Target, a nitroreductase from Actinomycetes: MRQPGRVALGTHRNMPEDAPKATIRGDMAGEHMTQAEERKPGAGVLFGQEHVRRYLETGGEEGHDWQGTTVLILTTTGRKTGRKHSTPLIYQPYGDAYLVVASKGGSDTPPDWYLNLVANPEVEVQIKRDRFRARARTATPEEKPDMWRVMTRAWPAYDEYQRKTSREIPVVVLERI

Starting design, a 73-residue minibinder: DTISVDEFLTIYMHVYGSDDNEDDIKLMKKLMKRFIKTAPKKFQKKLLKINKKVKSKKDIFKLFYEVVAAKQQ

The two are predicted to dock like this:
């Protein structure tokens, strides 16, 4: 197991279905580029599209370790549009796989990235410089208790999020292919 | 009930990578109210009025900076 179990803050941004390199930038640039919004709070805290762009451009040297958490970039295919969408997500290693949680802060609706990967389970993952294709799956009922424990050790608030909704918050298992 | 900068941003991550939709905007406006409560009280009424007019993830992003700026005063 390579990635430490420590969690703090993830980061944010988005993107655009660009071709392969920093593919995630393009389409969000219009919203990003208008901008006083390009000012970063707290002395250069990365978030939003700038976070994803910097992560991809630097191989995670910027953006992977942020506020004491670890973040991967997950790219899913939009289930309605076919477009690629990239999302920075808190993760933990689990054996040869990686775990992310579709919590959306305890919202009763799942995040779109979860719905996208249910429809199209072949996704792209980047962790630091390691960019790979993965198959995403929802943890089985037998697996979830231990995986949830791993994620709550990293981010205890997931238990609170689960209490706020009747939706069972999924753990997603990302397996290299 | 309040929410930290870090928690707001980690929830924003989940909604960032998709097109605007009403559920995401509604969620983020609810969280923004909690975040605004961390700003000095003299700014909260103005910030809450801005939050009522939010219609997009871009609007959320812009208002986030205004709350942070208010907190630094």
């Amino acid at each position: 197991m390579r990635q430490p179990g420590r969690v703090a803050l993830g980061t944010h941004r988005n993107m655009p279905e660009d071709a392969p390199k920093a593919t995630i930038r393009g389409d969000m640039a219009g919203e990003h580029m208008t901008q006083a919004e390009e000012r970063k709070p707290g002395a250069g805290v990365l978030f939003g599209q700038e976070h994803v762009r910097r992560y991809l451009e630097t191989g995670g040297e910027e953006g992977h370790d942020w506020q004491g958490t670890t973040v991967l970039i997950l790219t899913t295919t939009g289930r309605k549009t076919g477009r690629k969408h990239s999302t920075p997500l808190i993760y933990q290693p689990y054996g040869d796989a990686y775990l992310v949680v579709a919590s959306k802060g305890g919202s009763d609706t799942p995040p779109d990235w979860y719905l996208n990967l249910v429809a199209n389970p072949e996704v792209e993952v980047q962790i630091k410089r390691d960019r790979f294709r993965a198959r995403a799956r929802t943890a089985t009922p037998e697996e979830k208790p231990d995986m949830w424990r791993v994620m709550t050790r990293a981010w205890p608030a997931y238990d609170e999020y689960q209490r706020k909704t009747s939706r069972e918050i999924p753990v997603v298992v990302l397996e290299r292919i | 009930d309040t929410i930290s900068v870090d928690e707001f941003l980690t929830i924003y991550m989940h909604v960032y990578g998709s097109d605007d939709n009403e559920d995401d905007i509604k969620l983020m406006k609810k969280l923004m109210k909690r975040f605004i409560k961390t700003a000095p009280k003299k700014f909260q009424k103005k910030l809450l009025k801005i939050n009522k007019k939010v219609k997009s993830k871009k609007d959320i992003f812009k208002l986030f900076y205004e709350v942070v700026a208010a907190k630094q005063q």

The binder's first helix lay across a mixed surface. On the target, Val45, Phe47, Trp66, Pro88, Leu89, Ile90 and Trp155 offered hydrophobic packing, while Lys104, Asp112 and Trp113 offered charges and hydrogen bonds. Binder helix 2 reached target Lys104, and helix 4 covered target Pro41 and Phe47.

All structures and binding outcomes here were computed, not measured. Each mutant was ranked against the parent sequence, meaning the best design up to that point, and every mutation was in the binder.

## Met13Thr

Met13, in helix 1, rested against target Pro88 and Leu89. In this binder, Met13Thr sharply reduced predicted binding. The mutant had no reliable pose, perhaps because short, polar threonine could not replace methionine's hydrophobic reach.

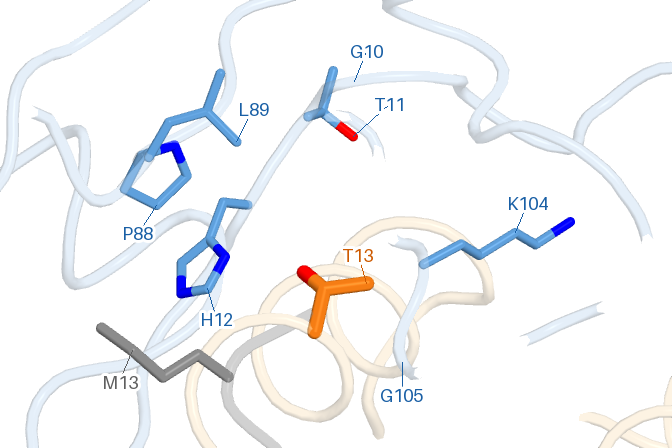
Met13Thr, with the old side chain in gray, the new one in orange, and target residues including Pro88 and Leu89 in blue. These views use one predicted model apiece and draw its polar contacts as dashes; the description keeps to bonds found in a majority of the models.

## Ser18Asn

Ser18, in the loop after helix 1, hydrogen-bonded to target Asp112. Ser18Asn appeared highly detrimental to modelled binding. No trustworthy placement emerged. Asparagine can also donate hydrogen bonds, so its size or geometry may have been the problem.

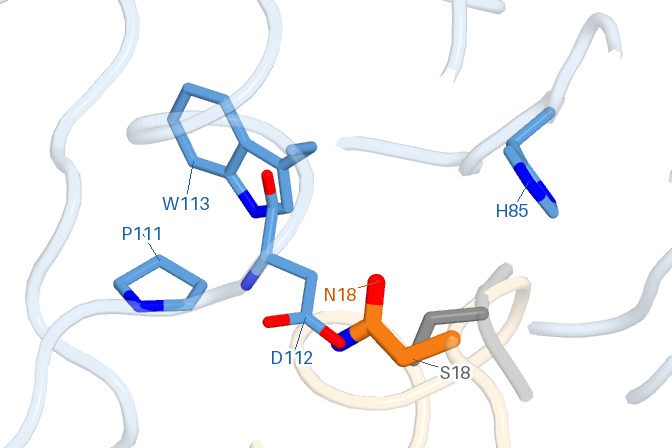
Ser18Asn overlaid on the parent pose, near target Pro111, Asp112 and Trp113.

## Asp24Ile

Asp24, in helix 2, formed a salt bridge with target Lys104 while sitting near the like charge of target Asp112. Placed in the parent sequence, Asp24Ile shifted predicted binding very unfavorably. The pose became uncertain, suggesting that the salt bridge was worth more than any relief from repulsion.

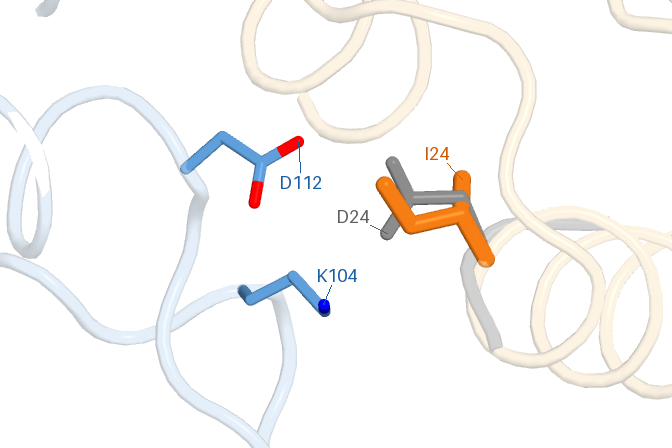
Asp24Ile overlaid on the parent pose, with target Lys104 and Asp112.

## Met13Glu

This mutation put a charge where methionine met target Pro88 and Leu89. Met13Glu was predicted to weaken binding greatly, and the binder could not be placed with confidence. Glutamate has roughly methionine's length, so this and the threonine result pointed to a need for nonpolar surface.

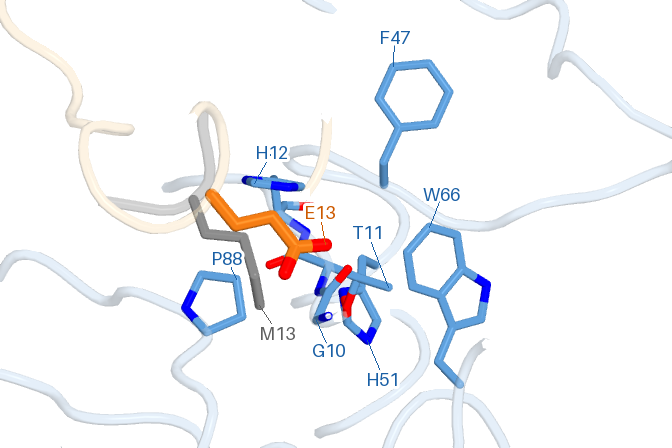
Met13Glu overlaid on the parent pose, with target Phe47, Trp66 and Pro88.

## Tyr16Arg

Tyr16, at the end of helix 1, touched target Gly48, Gln49 and Pro88 and hydrogen-bonded to the Gln49 backbone. In this binder, Tyr16Arg cut predicted binding severely. There was no dependable pose to inspect, but a flexible, charged side chain was plausibly a poor substitute for the ring's packing.

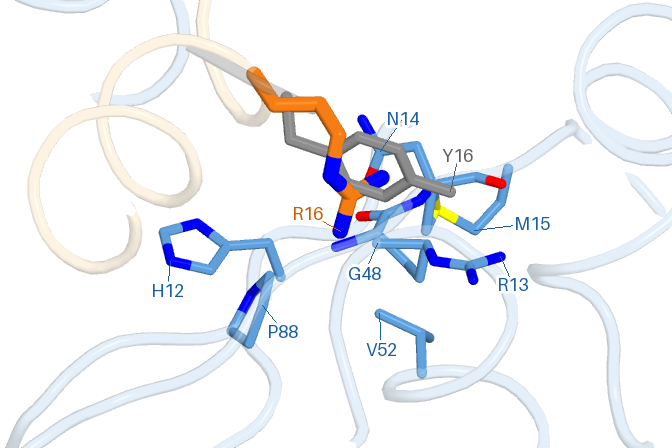
Tyr16Arg overlaid on the parent pose, with target Gly48, Val52 and Pro88.

## His14Asp

His14, in helix 1, lay against target Lys104 and Trp113, hydrogen-bonding to the latter. His14Asp appeared beneficial to predicted binding and was carried forward.

Aspartate kept the bond to target Trp113 and added bonds to Ser103 and the Lys104 backbone. The pose shifted, and binder Asp6 gained a hydrogen bond to target Gln67. A compact carboxylate probably suited this cluster of donors better than histidine did.

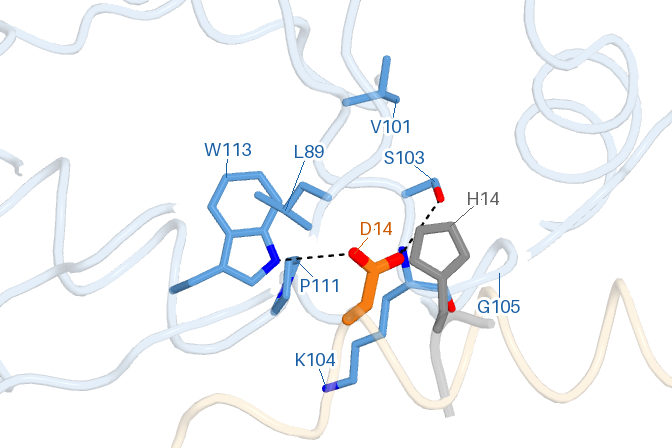
His14Asp among target Ser103, Lys104 and Trp113.

## Asp24Tyr

With Asp14 in place, tyrosine replaced the binder's salt-bridge partner for target Lys104. Asp24Tyr moved the parent's computed binding far in the unfavorable direction, leaving no credible pose. As with isoleucine, the likely cause was loss of the negative charge, though added bulk may have contributed.

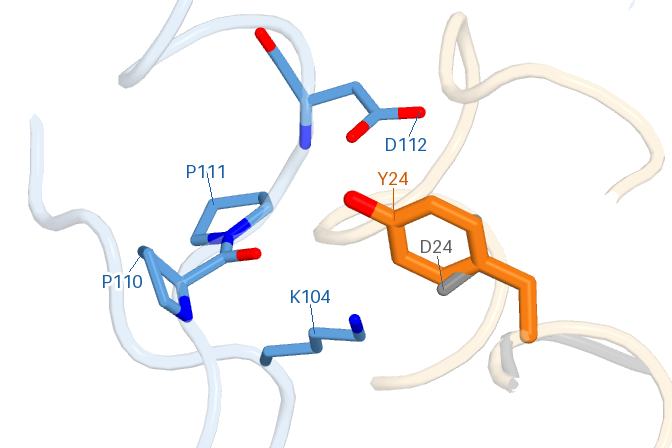
Asp24Tyr overlaid on the parent pose, near target Lys104, Pro111 and Asp112.

## Glu7Ser

In the parent sequence, Glu7 of helix 1 touched target Tyr161 and formed a salt bridge with target Lys164. Glu7Ser left predicted binding about as it was and was not kept. In a shifted pose, serine hydrogen-bonded to Tyr161, which may have offset the lost salt bridge.

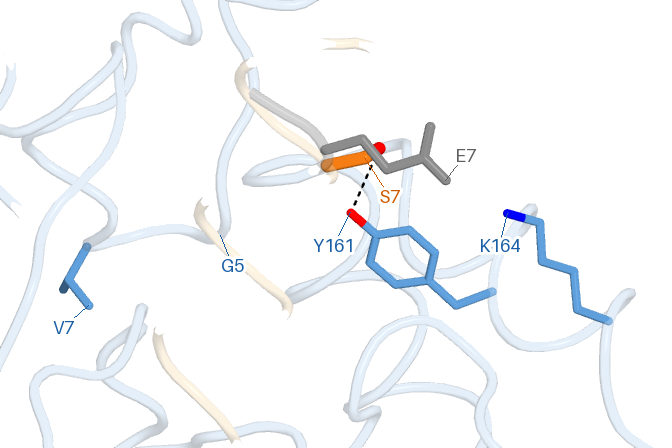
Glu7Ser beside target Tyr161 and Lys164.

## Leu9Phe

Leu9, in helix 1, sat against target Val45, Phe47 and Trp66. In this binder, Leu9Phe reduced predicted binding. Phenylalanine reached the same residues, but the binder moved and its Asp6 lost the bond to target Gln67. The ring was probably too bulky for the helix to seat well.

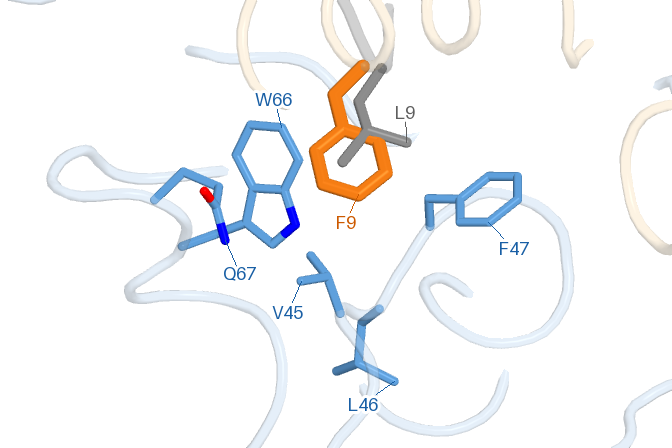
Leu9Phe with target Val45, Phe47 and Trp66, the parent overlaid on the mutant's pose.

## Lys71Arg

Lys71, in helix 4, had no consistent contact with the target. Lys71Arg appeared inconsequential for modelled binding and was dropped. Arginine found no steady partner either. A shift in pose brought binder Gln72 against target Lys40, without evident benefit.

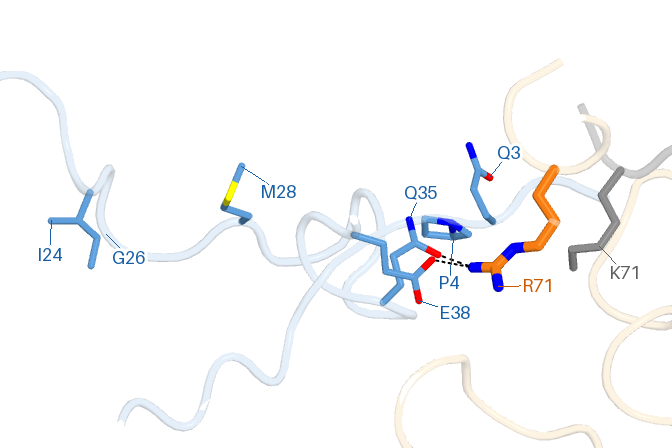
Lys71Arg with target residues including Met28, Gln35 and Glu38.

## Glu7Met

This swap removed the glutamate that contacted target Tyr161 and Lys164. In the parent sequence, Glu7Met shifted predicted binding unfavorably. Methionine touched both residues, but the pose changed and binder Asn21 lost its hydrogen bond to target Asp112. Since serine was tolerated, the position seemed to prefer a polar interaction to packing alone.

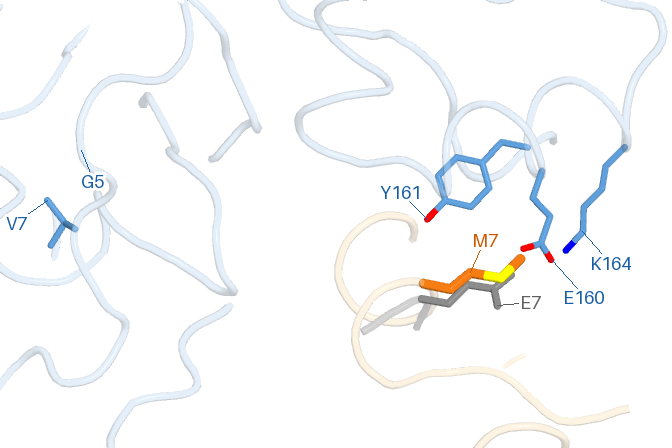
Glu7Met near target Glu160, Tyr161 and Lys164.

## Lys42Glu

Lys42, in helix 3, made no lasting target contact. The charge reversal Lys42Glu left computed binding essentially unchanged and was not retained. Although the pose moved, glutamate also stayed out of the interface, which likely explained the indifference.

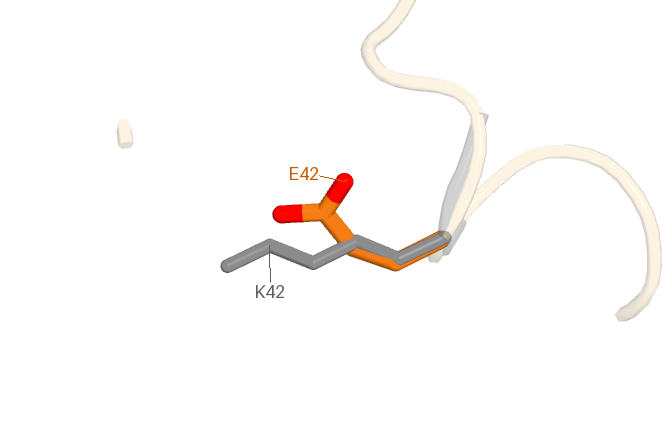
Lys42Glu, with the parent overlaid on the mutant's pose and no target residue close enough to draw.

## Asp6Val

Asp6, early in helix 1, hydrogen-bonded to target Gln67. In this binder, Asp6Val boosted predicted binding, and it joined His14Asp in the parent sequence.

Valine nestled against target Gln67 and Trp155. As the binder moved, its Glu7 lost contact with target Tyr161 and Lys164, and its Tyr12 left target Gly48. Nonpolar packing against the tryptophan apparently outweighed those losses.

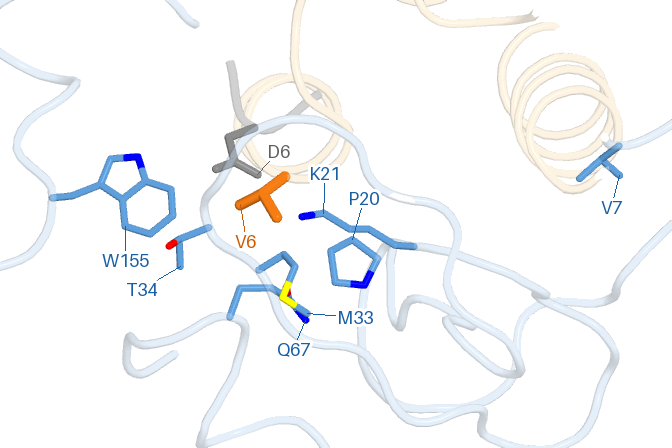
Asp6Val beside target Gln67 and Trp155.

## Tyr16Ile

Tyr16 now touched target Gly48 and Gln49, hydrogen-bonded to the Gln49 backbone, and bonded through its own backbone to target Thr87. Tyr16Ile appeared to make little difference to predicted binding, so tyrosine stayed.

In the adjusted pose, isoleucine met target Gly48 and Pro88, its backbone bonded to Gln49, and binder Tyr12 regained Gly48. Set beside the arginine result, this suggested that hydrophobic packing mattered more than tyrosine's hydroxyl.

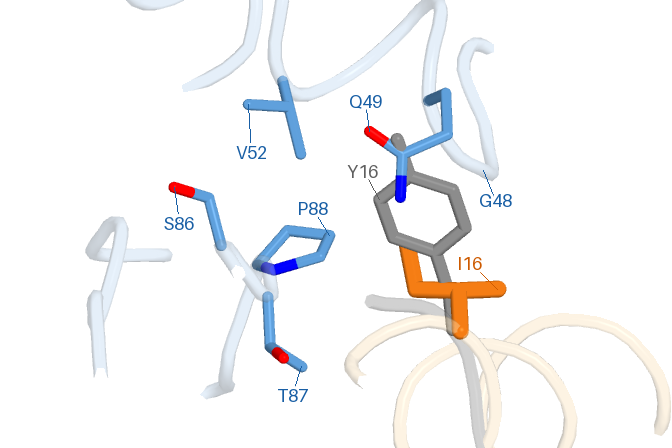
Tyr16Ile with target Gly48, Gln49 and Pro88.

## Thr10His

Thr10, midway along helix 1, touched only target Trp155 in this parent. Placed there, Thr10His shifted computed binding favorably and was kept.

The binder resettled, with histidine contacting target Ile90, Trp155, Tyr158 and Tyr161 and hydrogen-bonding to Trp155 and Tyr161. Its ring probably filled this aromatic pocket more fully while offering partners to the pocket's polar groups.

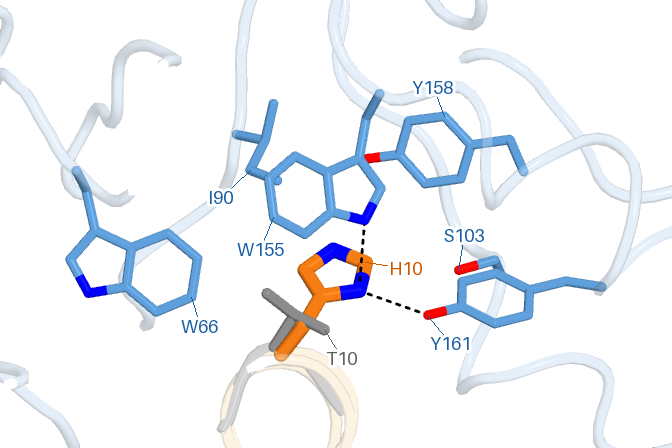
Thr10His among target Ile90, Trp155, Tyr158 and Tyr161.

## Phe61Glu

Phe61, in helix 4, leaned on target Phe47. The aromatic-to-acid mutation Phe61Glu strengthened predicted binding and entered the parent sequence.

Glutamate still touched target Phe47, reached Gly48 and hydrogen-bonded to the Gln49 backbone. Its methylenes apparently preserved some packing while its tip added a polar anchor. The accompanying shift may also have helped: binder Glu7 regained its salt bridge to target Lys164, and binder Phe8 and Tyr12 met target Phe47 and Gly48, respectively. In exchange, binder Tyr16 left target Pro88, and binder Gly17 lost a backbone bond to target His85.

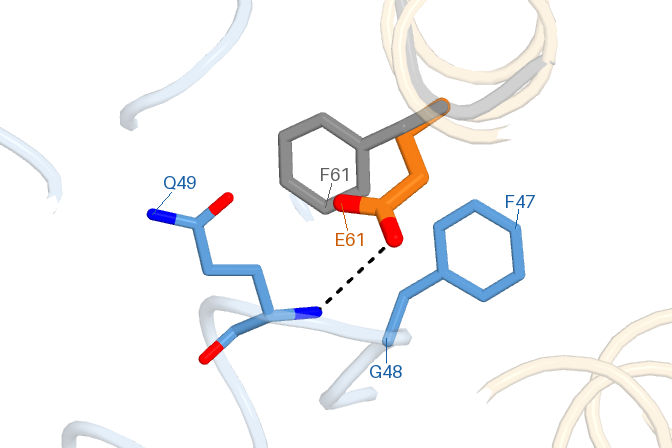
Phe61Glu with target Phe47, Gly48 and Gln49, the parent overlaid on the mutant's pose.

## Glu66Ala

Glu66, in helix 4, had no stable partner on the target. In this binder, Glu66Ala did not appreciably alter predicted binding and was set aside. The pose shifted, but alanine made no steady contact either, consistent with a position outside the interface.

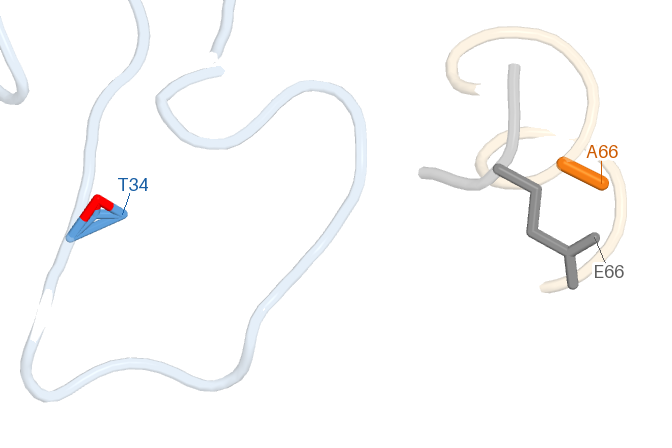
Glu66Ala with target Thr34.

## Leu9Ala

Leu9 still lay against target Val45, Phe47 and Trp66. Leu9Ala appeared beneficial to modelled binding and was retained.

Alanine kept target Phe47 and Trp66, while a shift brought binder Val5 onto target Val45 and binder Val6 onto Trp66. Binder Glu7 traded its salt bridge for a hydrogen bond to target Tyr161, and binder His10 lost its bond to that tyrosine. Alanine beat leucine, which had beaten phenylalanine, so a small side chain probably let the helix seat better.

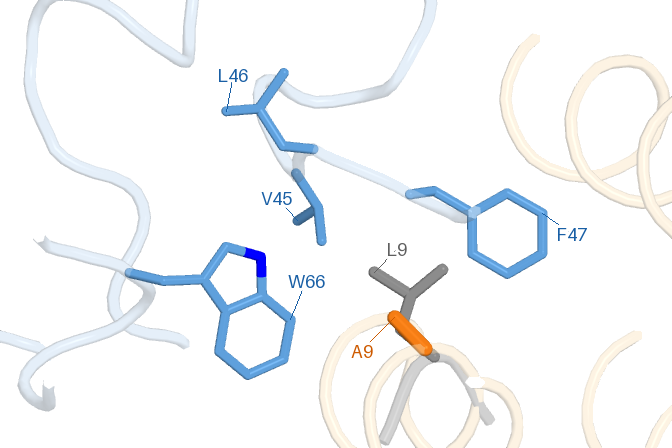
Leu9Ala beside target Val45, Phe47 and Trp66.

## The resulting design

The best design was Asp6Val/Leu9Ala/Thr10His/His14Asp/Phe61Glu. It ranked far above the start in predicted binding, and its interface was modelled with confidence.

Final sequence: DTISVVEFAHIYMDVYGSDDNEDDIKLMKKLMKRFIKTAPKKFQKKLLKINKKVKSKKDIEKLFYEVVAAKQQ

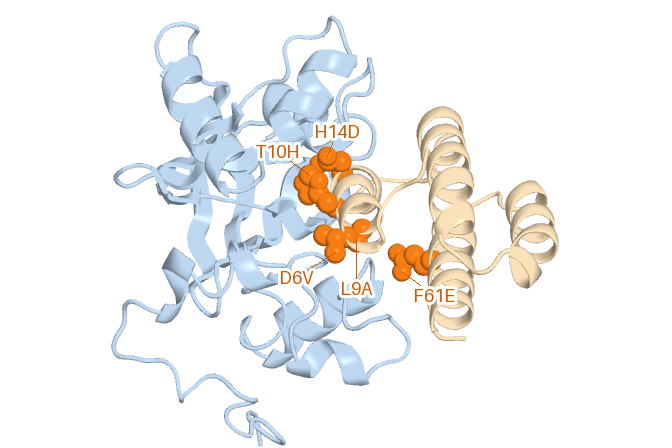
The final complex, with the target in pale blue, the binder in pale orange and the mutated side chains as orange spheres.

The predictions favored an interface carried by binder helix 1. It did best with nonpolar valine at position 6 against target Trp66 and Trp155, a small residue at 9 against target Phe47 and Trp66, histidine at 10 in the aromatic pocket, and aspartate at 14 facing target Ser103, Lys104 and Trp113. Methionine at 13 and either tyrosine or isoleucine at 16 supplied packing around target Pro88, while position 7 preferred a polar side chain.

Beyond that helix, the models favored Ser18 beside target Asp112, Asp24 paired with target Lys104, and Glu61 reaching the backbone of target Gln49. Binder Phe64, Tyr65 and Val68 covered the target loop from Pro41 to Phe47 but were never varied, and mutations at binder positions 42, 66 and 71 made little difference. The changes to avoid, on these predictions, were methionine at 7, extra bulk at 9 or 18, polar or charged residues at 13, arginine at 16, and a bulky neutral residue in place of the acid at 24.